# Side-chain choices for a minibinder against a Bacteroidales cyclophilin-like protein

A tryptophan on a β-strand is the landmark of this site on the target, a cyclophilin-like domain-containing protein from Bacteroidales. The same surface carries several tyrosines and a glutamate, and a 72-residue minibinder lays its second helix across it.

Target sequence: MRKLIMMICLMLSVFTPAAQAQLKTTDNQNKTNMESNTIKLTVEGGKTFTVTLEDNSSAQVLKEHLAKRNITVEMNDYGDMEKVGSLGISLPRNDRQTTTGPGDIILYLGNNLVIYYDTNSWNFTRIGKVDGVSTRKEMLDLLGGTGKISVTLSLE

Starting binder: PSPAERERRYRVGLGYVEPALEELERQLEEAVESGAMTAPEAAQELYNVRRTFELLLQGDPDAARERALAIV

Here is the predicted structure of the unmutated complex.
């Protein structure tokens, strides 16, 4: 009895550094992703690209949802200008008169994700902008061209 | 709501949206003809209003109806 208690106390000192480092690394990666102002968008069967988020409550609440699970959006082309689909959740609205361009990420009606590959002007909430895109062609190349797509939003 | 109730609300909303879009098109055509609006501006307005109604009819048909009544 008394010798077993002493052995248990000594076993607590035999902690493997690799397991501790791995847990720290994973936790730090998640913290860094929440503190960074970017998210990832992955087209099913296609490319993954980075979006730099707007500094607003809409983008922040989106990040909070993504910290819990990824969101997949089924998207269709509309008007040869945009991909649009339901997020399946509602976010805070920060609507204002906005002119879009290729790579602009928009929240519409609080629950629709919009990825612009051309110019439109309307009362929109900005979510962010796709990194490294300035033209219609560049944005469509990332989206796999025109046609229905499935896009997954994630922190990493 | 049940699938049948969603379909009923969609149909009711669509019944308001279609006449509102026809009236808006008429108004935009008149605005272009009078010079109050350019043809590209009217096309952009119509695009955004059609798109708005399509999204509302899918998600909130009662809101689509209310917006349609504001046009007519």
């Amino acid at each position: 009895m008394r010798k077993l208690i002493m052995m248990i106390c000594l076993m607590l000192s035999v902690f493997t550094p690799a397991a501790q480092a791995q847990l720290k690394t994973t936790d730090n990666q998640n913290k860094t992703n929440m503190e960074s102002n970017t998210i990832k968008l992955t087209v099913e069967g296609g490319k993954t690209f980075t979006v730099t988020l707007e500094d607003n409550s809409s983008a922040q609440v989106l990040k909070e949802h993504l910290a819990k699970r990824n969101i997949t959006v089924e998207m269709n082309d509309y008007g040869d200008m945009e991909k649009v689909g339901s997020l399946g959740i509602s976010l805070p609205r920060n609507d204002r008169q906005t002119t879009t361009g290729p790579g602009d990420i928009i929240l519409y009606l609080g629950n629709n994700l919009v990825i612009y590959y051309d110019t439109n002007s309307w009362n929109f909430t900005r979510i962010g902008k796709v990194d490294g895109v300035s033209t219609r062609k560049e944005m469509l190349d990332l989206l796999g061209g025109t046609g229905k797509i499935s896009v997954t939003l994630s922190l990493e | 709501p049940s699938p049948a109730e969603r379909e009923r609300r969609y149909r009711v909303g669509l019944g308001y949206v279609e006449p509102a879009l026809e009236e808006l098109e008429r108004q935009l055509e008149e605005a272009v003809e009078s010079g109050a609006m350019t043809a590209p501006e009217a096309a952009q307005e119509l695009y955004n209003v059609r798109r708005t109604f399509e999204l509302l009819l899918q998600g909130d048909p009662d809101a689509a109806r209310e917006r349609a009544l504001a046009i007519v």

All structures and outcomes here come from computation, with nothing measured at the bench.

## 1. N48→E

Predicted binding drops sharply with N48→E. The binder's N48, on helix 2, hydrogen-bonds to target N120 and the backbone of S121 while resting against W122. Glutamate is longer, charged and unable to donate a hydrogen bond, which probably spoils that fit, though the variant has no reliable pose to confirm it.

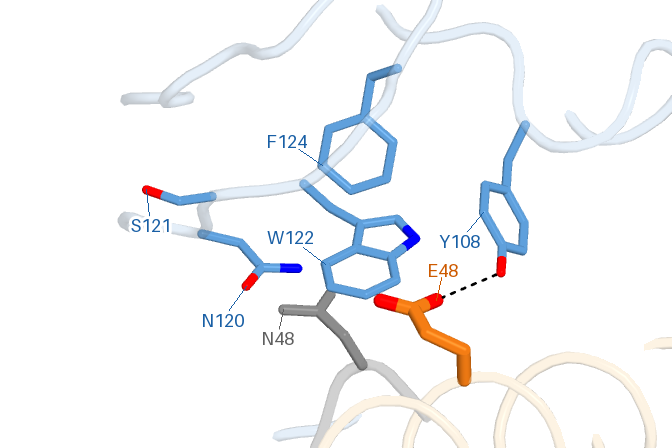
N48→E, with the old side chain in gray, the new one in orange, and target residues including N120, S121 and W122 in blue. Each close-up shows one of several predicted models, with close polar atoms joined by dashes; the text follows the consensus of the predictions, so the two can differ.

## 2. L55→H

It would seem that L55→H leaves predicted affinity lower. Farther along helix 2, L55 nestles among target V84, Y108, L109 and N112. The variant cannot be placed with confidence, but a polar imidazole plausibly suits this largely greasy patch less well than leucine.

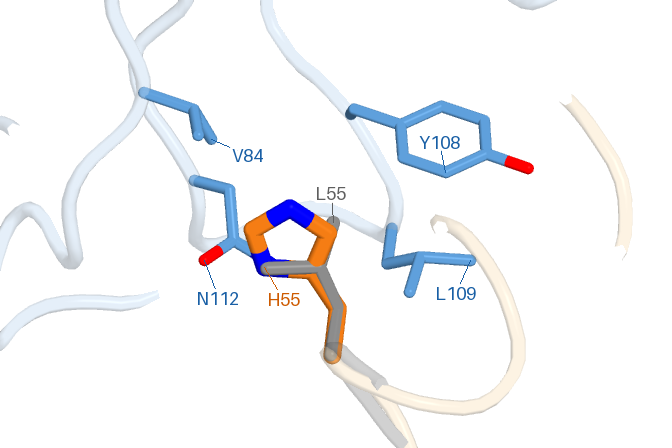
L55→H, overlaid on the earlier pose beside target V84, Y108, L109 and N112.

## 3. N48→V

With N48→V introduced, computed affinity falls steeply. Valine adds no charge, but its side chain cannot hydrogen-bond to target N120 or S121. The pose is uncertain, so the missing amide is only the likely cause.

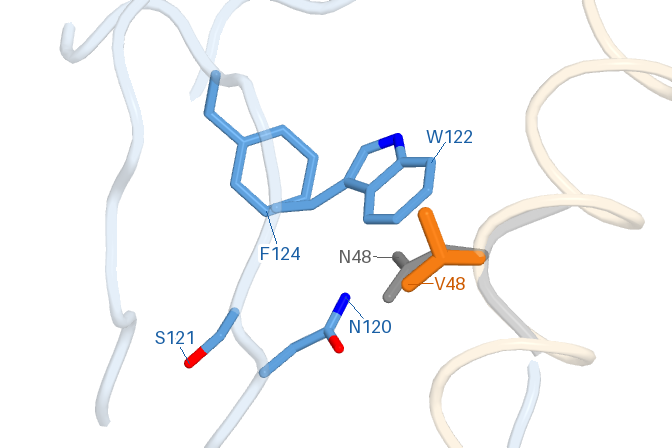
N48→V, overlaid on the earlier pose near target N120, S121 and W122.

## 4. N48→W/L55→N

One would expect N48→W/L55→N to bind far more weakly than the running best. A bulky indole replaces the amide that bonds to target N120 and S121, and a small polar group replaces the leucine against target V84 and L109. No dependable pose emerges, and either substitution could contribute.

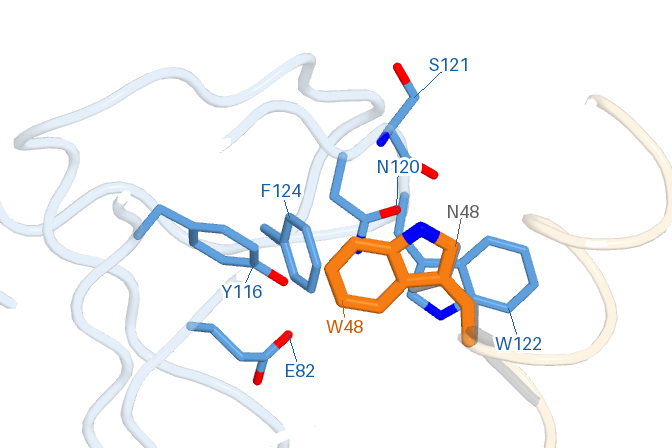
N48→W, overlaid on the earlier pose among target Y116, N120, S121 and W122.

## 5. N48→V/E54→G

The modelled complex with N48→V/E54→G is likely much looser than with the running best. The binder's E54 normally leans on target Y78, and glycine removes that side chain and tends to weaken helices. The pose is unresolved, and since N48→V alone is already very costly, this says little about position 54.

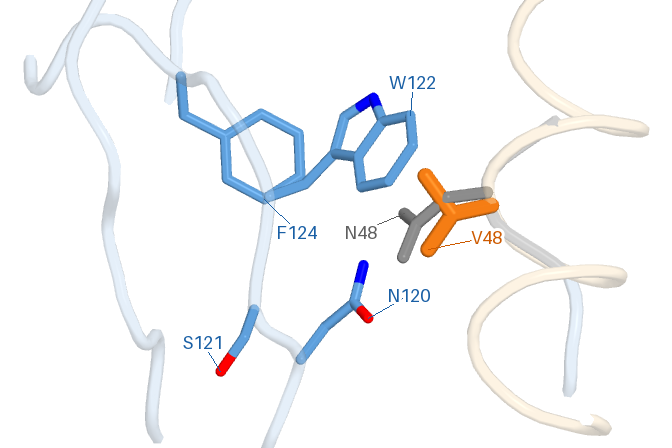
N48→V from the double variant, overlaid on the earlier pose by target N120, S121 and W122.

## 6. R51→A/E54→R

Where R51→A/E54→R is made, predicted affinity plunges. The binder's R51, midway along the contact face, lies against target Y78 and Y108 and forms a salt bridge with E82. Alanine would vacate that space, while E54→R reverses a charge beside target Y78. The two effects cannot be separated, and the pose is unreliable.

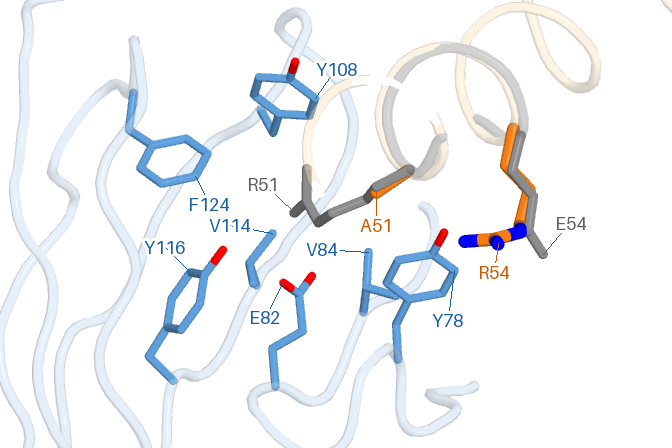
R51→A/E54→R, overlaid on the earlier pose with target Y78, E82 and Y108.

## 7. Q44→F/R51→A

Given Q44→F/R51→A, computed binding drops a long way. The binder's Q44, which touches target S121, becomes a large ring, and the salt bridge to target E82 is again impossible. Neither variant containing R51→A has a trustworthy pose, which casts suspicion on alanine without isolating it.

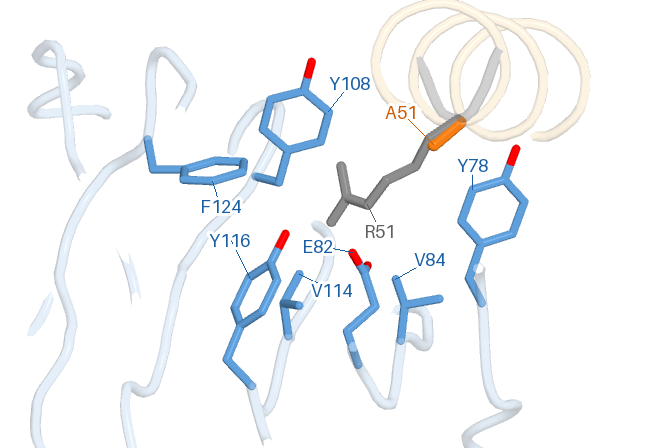
R51→A, overlaid on the earlier pose facing target Y78, E82 and Y108.

## 8. N48→Q/R67→F

N48→Q/R67→F appears to leave predicted affinity far lower. Replacing R67, on the binder's third helix, removes a like charge near target R93, which should be harmless electrostatically. Glutamine keeps the amide at 48, but its extra methylene may misalign it with target N120 and S121. With two substitutions and no credible pose, that remains a guess.

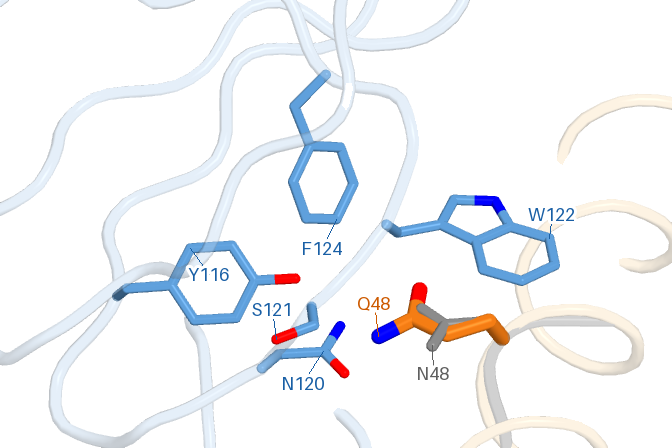
N48→Q, overlaid on the earlier pose next to target N120, S121 and W122.

## 9. Q44→N

With Q44→N in place, modelled affinity rises. Glutamine only rests against target S121, whereas asparagine hydrogen-bonds to its backbone. The shorter side chain presumably holds its amide at a better distance from the strand, with less flexibility to lose. This becomes the running best, and N44 is carried forward.

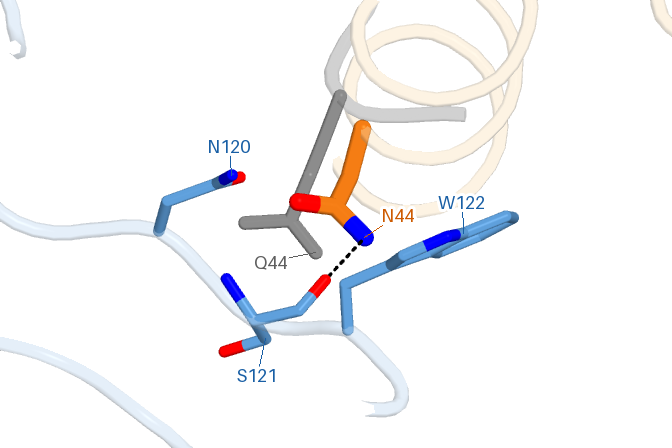
Q44→N beside target N120, S121 and W122.

## 10. V49→I

The V49→I variant is expected to bind more weakly than the running best. The binder's V49 sits against target W122, and isoleucine keeps that contact while adding one to target I8. The contacts do not explain the loss, and valine stays.

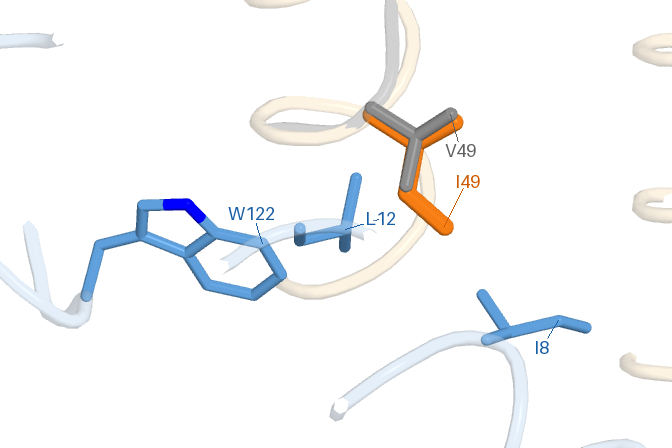
V49→I near target I8, L12 and W122, with the old binder overlaid on the new pose.

## 11. N48→G

The complex bearing N48→G is predicted to be much looser. Glycine leaves no side chain to bond with target N120 and S121 or to cover W122, and no convincing pose is found. Charged, nonpolar and absent side chains have now each fared badly at binder position 48, suggesting a need for asparagine's particular geometry.

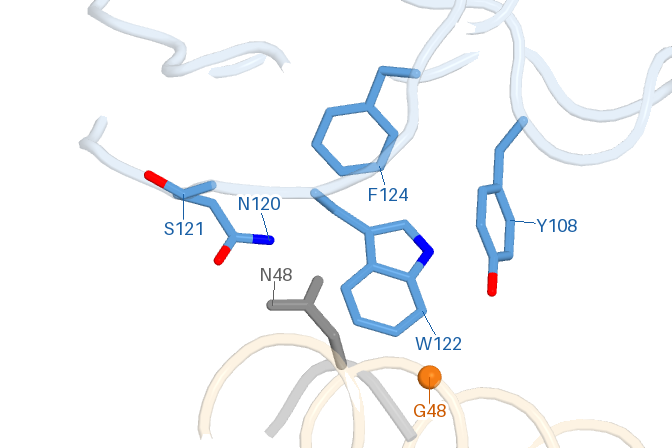
N48→G facing target N120, S121, W122 and F124.

## 12. E45→K

Where E45→K is made, computed affinity is preserved. The binder's E45 lies against target W122, while lysine only grazes it. Neither the charge nor that contact seems to matter much, and the running best keeps E45.

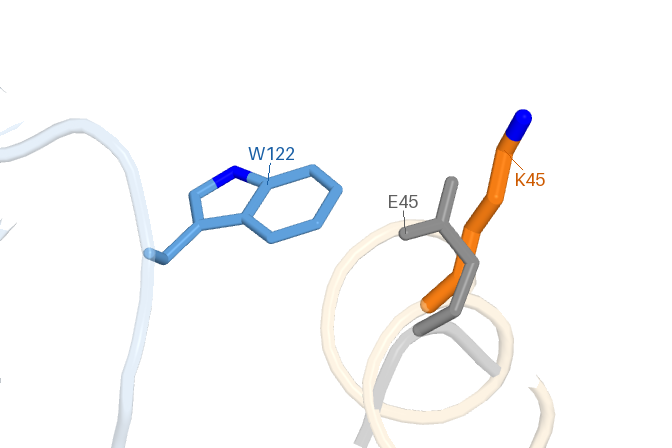
E45→K alongside target W122.

## 13. R51→L

Predicted binding stays level with R51→L. Leucine retains the packing against target Y78 and Y108 but gives up the E82 salt bridge and the F124 contact. Target Y78 also gains a hydrogen bond from the backbone of binder Y47 and loses touch with binder E54. Nonpolar packing can apparently stand in for the charge pair, but with no gain, R51 remains.

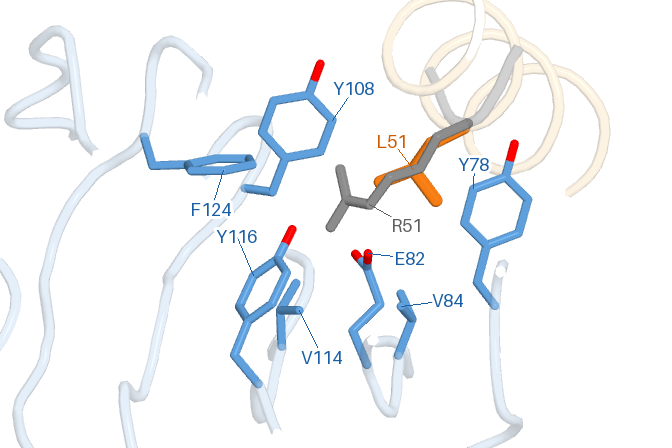
R51→L among target Y78, E82, Y108 and F124.

## 14. Y47→W

Y47→W seems to leave modelled affinity lower. Either ring at this helix 2 position covers target Y78, G79, M81 and N120, but only tyrosine hydrogen-bonds to target E82 and the Y78 backbone. Loss of the hydroxyl is the probable cost, and Y47 is kept.

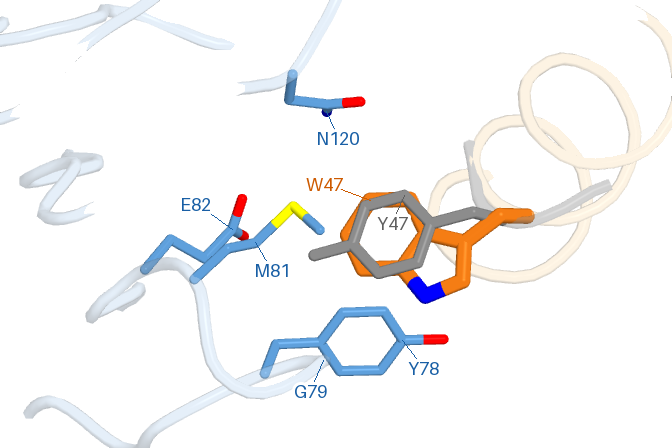
Y47→W against target Y78, G79, M81, E82 and N120.

## 15. V49→S/R51→K

With V49→S/R51→K introduced, predicted affinity goes up. Serine scarcely reaches target W122, where valine made full contact. Lysine keeps the salt bridge to target E82 and the packing against Y78 and Y108, and trades the F124 contact for a hydrogen bond to Y116. That bond may help, but neither substitution can take sole credit. Both enter the running best.

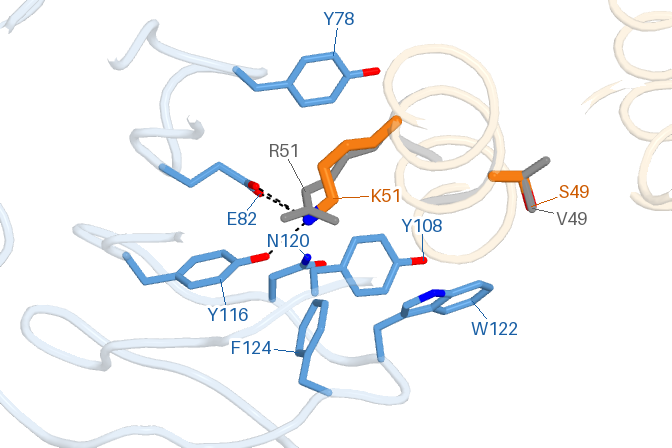
V49→S/R51→K with target Y78, E82, Y108, Y116 and W122.

## 16. K51→F

One would expect K51→F to bind more tightly than the running best. Phenylalanine forfeits the salt bridge to target E82 and the bond to Y116, yet still lies against Y78, E82 and Y108 and newly reaches V84 and V114. Its backbone keeps the hydrogen bond to target Y78.

Despite the glutamate, this looks like a mostly hydrophobic pocket. A rigid ring probably fills it without the cost of stripping water from a charged side chain, and it touches two valines that leucine misses. F51 is carried forward.

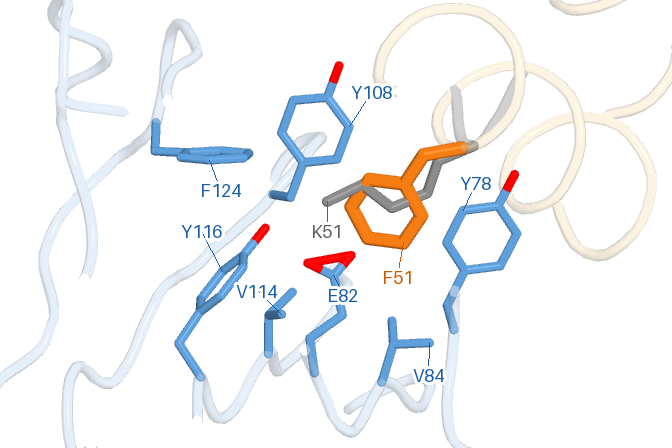
K51→F among target Y78, E82, V84, Y108 and V114.

## 17. S49→V

The modelled complex with S49→V is likely no tighter or looser than with the running best. Valine restores contact with target W122 to no evident benefit, so S49 stays. This hints that lysine drives the gain in variant 15, although the binder's residue 51 differs here.

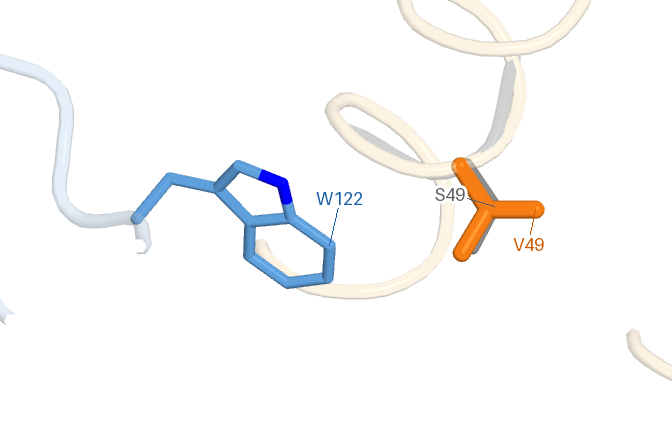
S49→V next to target W122.

## 18. F51→R

Where F51→R is made, predicted affinity falls heavily. Arginine regains the salt bridge to target E82 but loses V84 and V114. The charge pair appears to be worth much less than filling the pocket with a ring, and F51 is retained.

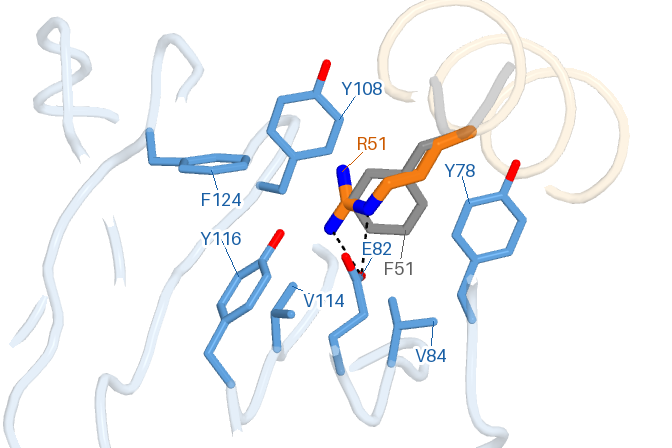
F51→R facing target Y78, E82, V84, Y108 and V114.

## What the predictions favor

The best design overall is variant 16, which carries Q44→N/V49→S/R51→F and is predicted to bind far better than the starting binder.

Final binder: PSPAERERRYRVGLGYVEPALEELERQLEEAVESGAMTAPEAANELYNSRFTFELLLQGDPDAARERALAIV

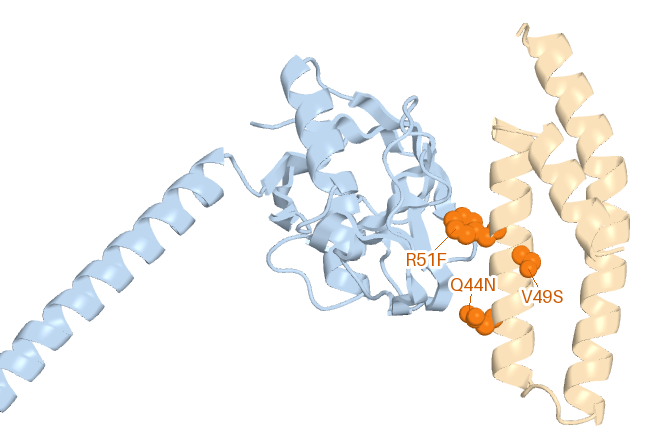
The final complex, with the target in pale blue, the binder in pale orange and the side chains changed by Q44→N/V49→S/R51→F as orange spheres.

The predictions favor a helix with short, well-placed polar groups at one end of its contact face. Asparagines at binder positions 44 and 48 both bond to the backbone of target S121, and N48 also engages target N120. Tyrosine suits position 47, where it combines packing with hydrogen bonds to target Y78 and E82.

Farther along, they favor hydrophobic bulk: phenylalanine at binder position 51, reaching target V84 and V114, and leucine at 55, against target Y108 and L109. The binder's T52 and L56 also touch this patch but are untested. Positions beside target W122 can be more forgiving, with glutamate or lysine accepted at 45 and serine or valine at 49.

Above all, the predictions argue against replacing the binder's N48. They also disfavor tryptophan at 47, isoleucine at 49, histidine at 55 and probably alanine at 51, as well as giving up the ring at 51 for a salt bridge to target E82.